User: The target is a C-type lectin domain-containing protein from Cellia.

Target sequence: MVMNQVYVAFLHPLNFFESWQECNINGGYLASIESPAEQALVEKAMAKARNQTAVYYVGGTAIGRDGRWMWIGLNKEFAHRGYRNFYHDELNNISRGQNCLTVGNWDKPNRGKWDELECTTKVDGYICAFPVVADSAFVDARG

Starting binder: DIDDLPKLTDPAEILAAERRAAAELDELIDRREELGLTIPDLFSAHLYAAARRGLGRRRAVQVFLITMAERDGVPVRVRRRR

Structure prediction before any mutation:
């Protein structure tokens, strides 16, 4: 399998907007999770950070969209029948003010599940997705 | 701050710095359990060391990503500039 993106989980307590900026400054974006394969890679990144209770922002948001979720890093709405991994199956969140998405090391059986919260809340960390780009002889020479 | 450090411009010097930064990162990864370092700790240490060698932030991040992918046994597709 050949991958175009690498995921890294950072333990730096920030809100959604600050986390978004941190990913961008390093050439990535807050992670999008559109498949079970991507979910597994995100969970692997979380495991490498070695914090068994940490909660992380990812790139899902409905801010300014009245419950219409998108992946901010892809500038793409959640697919209508796309992959979901919400805490408590089929969570249709219409609650006001909880417009940002996290993933967490929740209590079993919910480890790795998604949960919503207010975008200004600081959580334990965030997960970035980074494209790998051949910008130097270092990358070419590895081929 | 690391973004304010002088950056190399000569391609040969850049390649040499990238190779040294990758080698140092590989050694830290090999010893991470012994040193009690997490992957995020390695990222921060790598960025600092690479910046001191004259690498820009984006190049340093790419060295990190490729090194991590190779150690995980997962090939990554790189986009060629020509």
């Amino acid at each position: 399998m050949v991958m175009n993106q690498v995921y890294v989980a950072f333990l730096h307590p920030l809100n959604f907007f600050e986390s978004w900026q941190e990913c961008n400054i390093n050439g990535g974006y807050l992670a999008s999770i559109e498949s079970p394969a991507e979910q597994a890679l995100v969970e692997k990144a979380m495991a490498k950070a070695r914090n068994q209770t940490a909660v992380y922002y990812v790139g899902g948001t409905a801010i300014g969209r009245d419950g219409r979720w998108m992946w901010i890093g892809l500038n793409k709405e959640f697919a209508h029948r796309g992959y979901r991994n919400f805490y408590h199956d089929e969570l249709n969140n219409i609650s006001r003010g909880q417009n940002c998405l996290t993933v967490g090391n929740w209590d079993k059986p919910n480890r790795g599940k998604w949960d919503e919260l207010e975008c200004t809340t600081k959580v334990d960390g965030y997960i970035c997705a980074f494209p790998v780009v051949a910008d130097s002889a270092f990358v070419d020479a590895r081929g | 701050d690391i973004d304010d450090l002088p950056k190399l411009t000569d391609p040969a010097e850049i390649l040499a710095a990238e190779r040294r930064a990758a080698a140092e990162l590989d050694e830290l990864i090999d010893r991470r359990e012994e040193l009690g370092l997490t992957i995020p700790d390695l990222f921060s240490a790598h960025l600092y060391a690479a910046a001191r060698r004259g690498l820009g932030r984006r190049r340093a991040v790419q060295v990190f990503l490729i090194t991590m992918a190779e150690r995980d046994g997962v090939p990554v597709r790189v986009r060629r500039r020509r």

Expert: Every structure and binding outcome here is a prediction, with no experimental measurement behind it.

User: Would you expect E18T+L47H to help this binder engage the target?

Expert: No, it should hinder engagement severely. Binder E18 originally rests against target F138, while binder L47 grazes target N26. The variant has no reliably predicted placement, so contacts cannot show which mutation is responsible. The starting binder remains the working design.

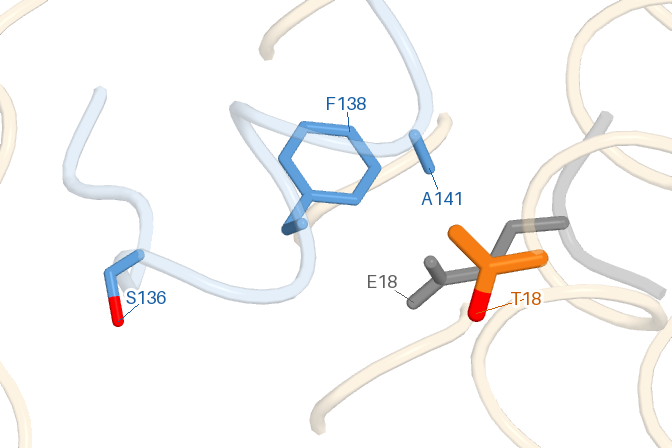
E18T near target S136, F138 and A141, with the old side chain gray, the new one orange and target residues blue. The close-ups each come from a single predicted structure, whose polar contacts are dashed; the text follows the consensus of the predictions, so the two can differ.

User: If the P75I variant were made, would it lose grip on the target?

Expert: Yes, its predicted grip loosens greatly, so it is dropped. Binder P75, in a loop, only brushes target V2, and with isoleucine the complex becomes uncertain. Perhaps the loop tolerates a larger, branched side chain poorly.

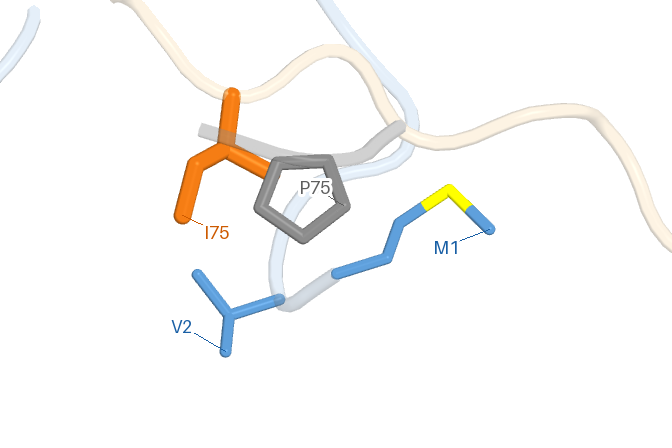
P75I near target M1 and V2.

User: True or false: R77V strengthens predicted binding.

Expert: False; predicted binding gets weaker, and the working design stands. Binder R77, in the same loop, lightly touches target V2, M3, N4 and V132. Valine gives no dependable arrangement, and those faint contacts hardly explain why.

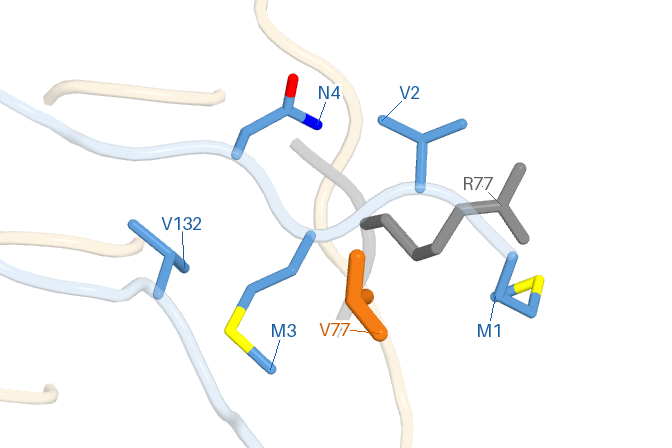
R77V near target V2, M3, N4 and V132.

User: With P40Y+R77N, does the binder become less sticky toward the target?

Expert: No, it is predicted to become much stickier, and this becomes the working design. In the binder's second helix, P40 lay against target A49, whereas Y40 meets target F10 and H12, plausible partners for an aromatic ring. Binder N77 replaces arginine's glancing touches with contact to target V2, a backbone hydrogen bond with M3 and a hydrogen bond to N4. Either mutation, or both, could supply the gain.

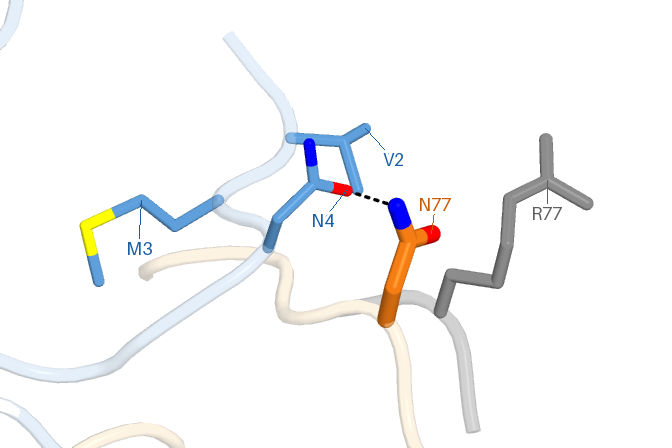
R77N beside target V2, M3 and N4.

User: Would you expect G73I to help engagement?

Expert: Yes, it should help, and it joins the working design. Binder G73 had no stable contact, and I73 merely skims target K48, but the binder repositions. Its I39 now meets target K48, its D72 backbone hydrogen-bonds to that lysine, and its V74 moves from target M3 to V6. The benefit probably comes from this rearrangement, perhaps because replacing glycine restricts the loop.

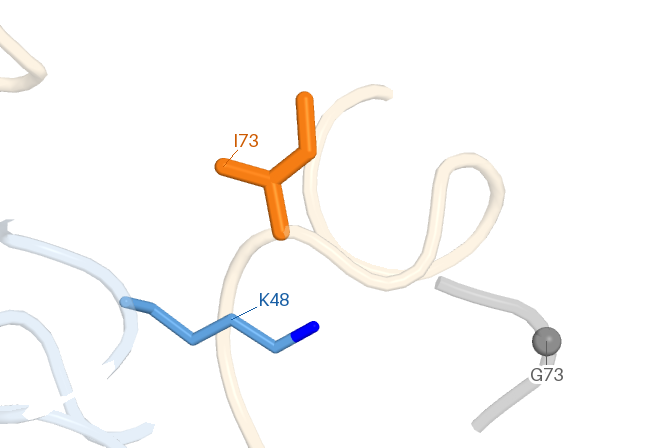
G73I near target K48, with the old binder overlaid on the new pose.

User: Would R19M+L47A loosen the grip?

Expert: No, the predicted grip stays about the same, so neither is kept. Binder R19 only grazed target F138, while M19 lies against F138, A141 and R142. Binder A47 gives up leucine's faint touch on target N26, and binder E70 stops nestling against target R142. These changes may offset each other, or simply matter little.

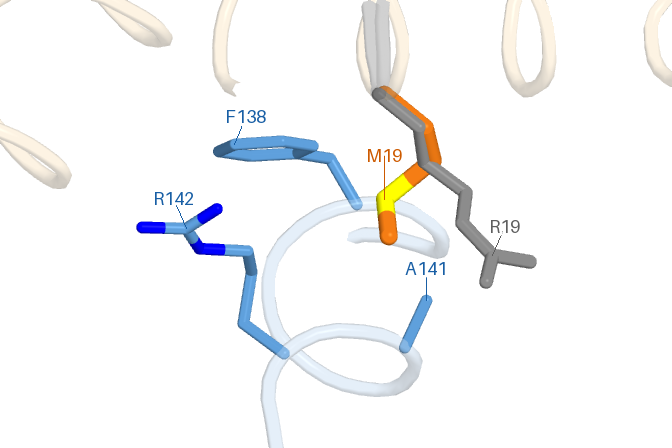
R19M beside target F138, A141 and R142.

User: True or false: R19V strengthens predicted binding.

Expert: False; predicted binding is essentially unchanged, and R19 stays. Like arginine, valine only brushes target F138, though it also skims A141. Binder A22 takes over from E70 in resting against target R142. Position 19 looks tolerant.

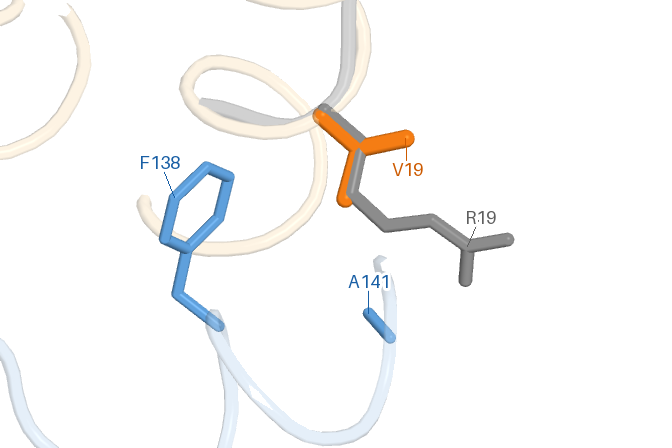
R19V near target F138 and A141.

User: With E33Q+L65V, does the binder become less sticky?

Expert: No, it is predicted to be about equally sticky, and the working design is unchanged. Binder Q33 loses glutamate's salt bridge with target R50. In the third helix, binder V65 retains leucine's contacts with target V6 and F130 but loses V132, while binder V76 picks up target V6. Neither the bridge nor leucine's full reach appears essential.

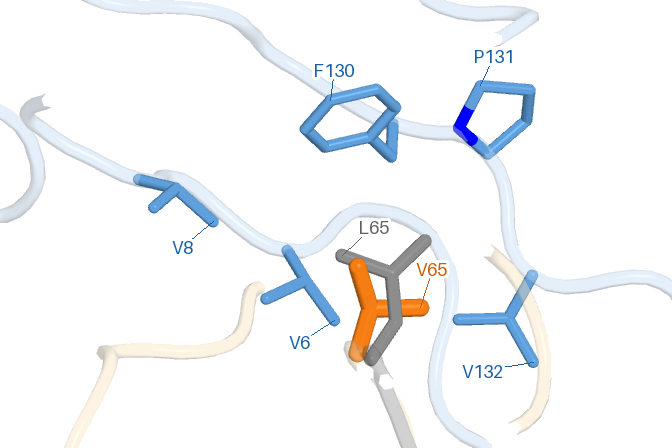
L65V among target V6, V8, F130 and V132.

User: Would you expect L65F+R80N to help engagement?

Expert: No, it should hinder engagement greatly, so both are discarded. Binder F65 keeps target V6 and F130 and trades V132 for V8 and F10, but binder V61 loses target F130. Binder position 80 merely shifts its light touch from target M1 to V2. The ring may crowd a hydrophobic patch that accepts leucine or valine, although R80N could contribute.

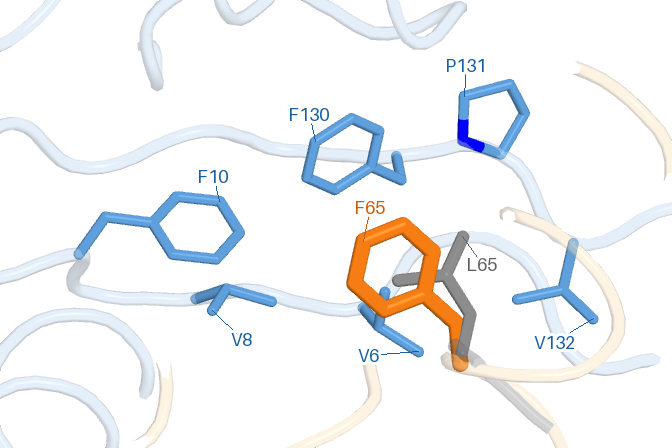
L65F among target V6, V8, F10, F130 and V132.

User: Would P75A loosen the grip?

Expert: No, the predicted grip holds about steady, and proline stays. In the working design, binder P75 now sits against target Y7, L41, K44 and A45, with a backbone hydrogen bond to Y7. Alanine preserves all of this except the packing against Y7. Compactness may therefore matter more than proline's ring, which would also fit the P75I result.

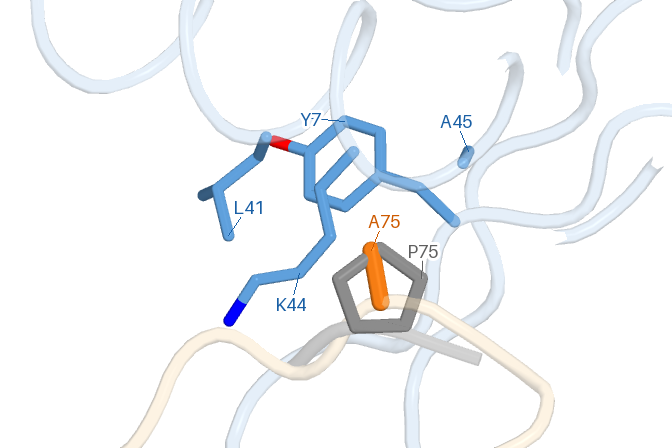
P75A beside target Y7, L41, K44 and A45.

User: True or false: E18R strengthens predicted binding.

Expert: False; predicted binding hardly changes, so E18 remains. Arginine touches target F138 more lightly than glutamate does, binder A22 loses F138, and binder I66 loses target V132. Tolerance of a charge reversal suggests that the sign of the charge matters little here.

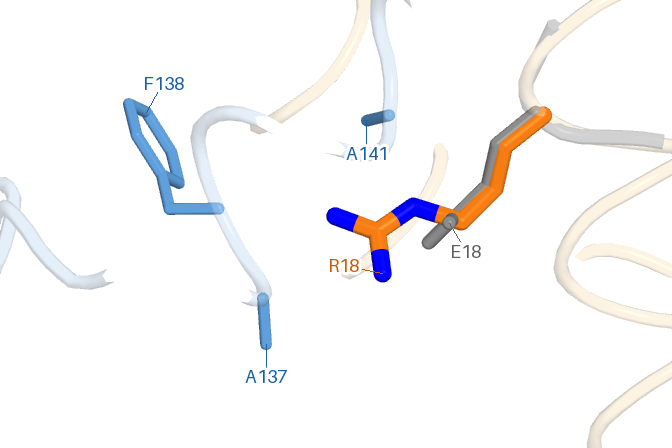
E18R near target A137, F138 and A141.

User: With R58M+T67I, does the binder become less sticky?

Expert: No, it should be about as sticky, and neither is adopted. Binder M58 cannot make arginine's hydrogen bond to the target I25 backbone, but keeps target G27 and adds N26. Binder I67 presses against target R142, which threonine only brushed, while binder I66 loses target V132. New packing may compensate for the losses.

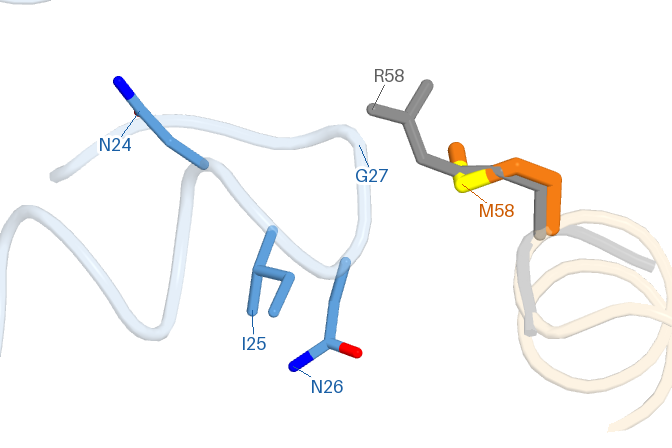
R58M beside target N24, I25, N26 and G27.

User: Would you expect I39K+F43L to help engagement?

Expert: No, predicted engagement seems unaffected, so the working design stands. Binder I39 leaned on target K48, whereas K39 lies along target V8 and F10 and hydrogen-bonds to the K48 backbone. Binder L43 keeps phenylalanine's contact with target F10 but loses N26, and binder Y40 loses F10. Leucine seems an adequate hydrophobic substitute, at least alongside K39.

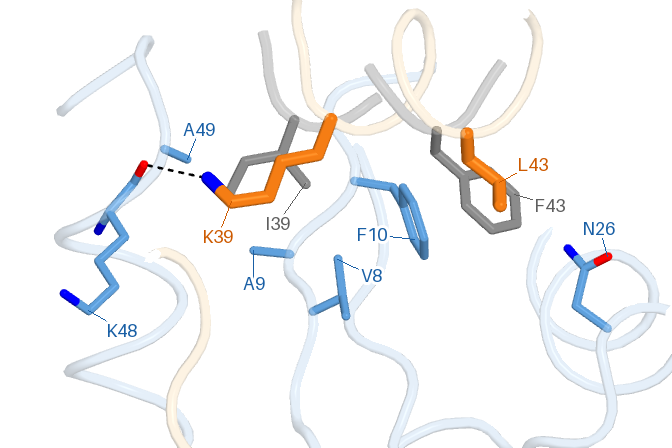
I39K+F43L near target V8, F10, N26 and K48.

User: Would V74F+R79L loosen the grip?

Expert: Yes, the predicted grip loosens, and both are dropped. Binder F74 meets target V6 and V8 just as valine does. Binder L79 loses arginine's salt bridge with target E38 and retains only a faint touch on target N4. Binder P75 also loses its hydrogen bond and packing with target Y7, and binder D72 its salt bridge with target K48. Either added bulk or lost charge could be unsettling the loop.

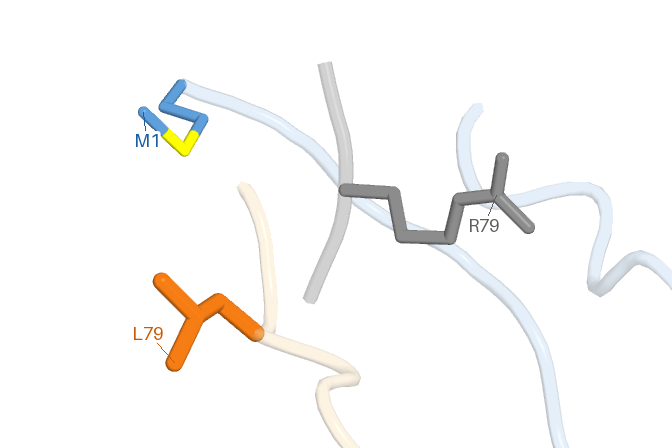
R79L near target M1, with the old binder overlaid on the new pose.

User: True or false: E18F+P75W strengthens predicted binding.

Expert: False; predicted binding gets weaker, so neither is kept. Binder F18 keeps target F138 and adds A141, but binder L15 and A22 lose F138. Binder W75 touches target K44 and K48, abandoning proline's contacts with L41, A45 and Y7, including the backbone hydrogen bond. Excess bulk at 75 would fit the isoleucine and alanine results, though E18F may share responsibility.

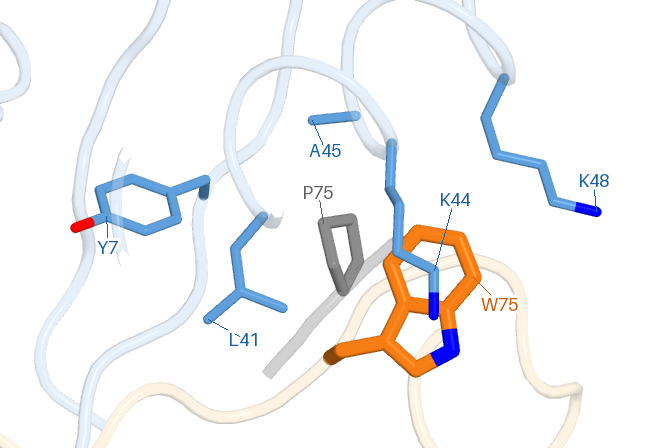
P75W near target Y7, L41, K44, A45 and K48.

User: With R80Y, does the binder become less sticky?

Expert: No, predicted stickiness is about equal, and R80 stays. Arginine grazed target M1, while tyrosine rests on target V2, and binder V76 gains target N4. Extra contact near the target's chain end seems to add little.

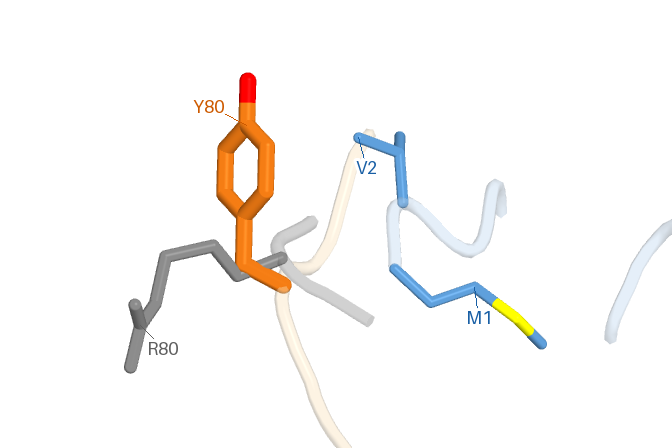
R80Y near target M1 and V2.

User: Would you expect F43E to help engagement?

Expert: No, it should hinder engagement severely, and it is discarded. Binder F43 sits against target F10 and N26, while the glutamate variant has no trustworthy predicted placement. Since leucine was tolerated, the likely problem is putting a charge against the nonpolar ring of F10.

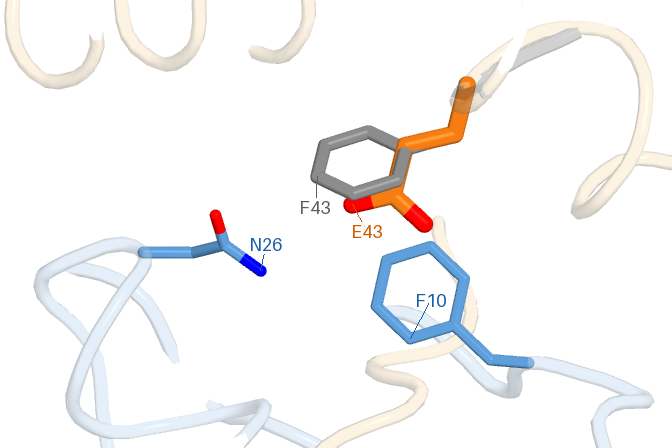
F43E near target F10 and N26, with the variant overlaid on the earlier design's pose.

User: Which design is best overall, and what does this target want?

Expert: The best carries P40Y+G73I+R77N. It is predicted to bind far better than the start, with a confidently modelled interface.

Final binder: DIDDLPKLTDPAEILAAERRAAAELDELIDRREELGLTIYDLFSAHLYAAARRGLGRRRAVQVFLITMAERDIVPVNVRRRR

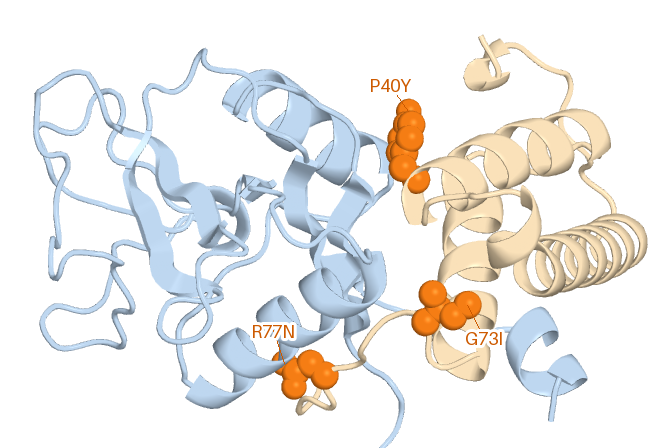
The final complex, with the target pale blue, the binder pale orange and mutated side chains as orange spheres.

The predictions favor hydrophobic coverage of target V6, F10 and F130: phenylalanine or leucine at binder 43, and leucine or valine at 65. Binder Y40 extends this coverage to target H12, although its benefit is not separated from that of N77. Binder L15, A22, V63 and I66 gather around target F138, but their side chains are untested.

They also favor a loop running along the target's strand, with isoleucine over glycine at binder 73, a compact proline or alanine at 75 beside target Y7, and N77, whose backbone now hydrogen-bonds with target Q5. Binder V74 and the R79 salt bridge to target E38 are worth retaining, since changing both weakens predicted binding.

They disfavor glutamate at binder 43, valine at 77, bulk at 75 and, less certainly, an aromatic ring at 65. Binder positions 19, 33, 58 and 67 look more forgiving, and extra contacts alone do not ensure better predicted binding.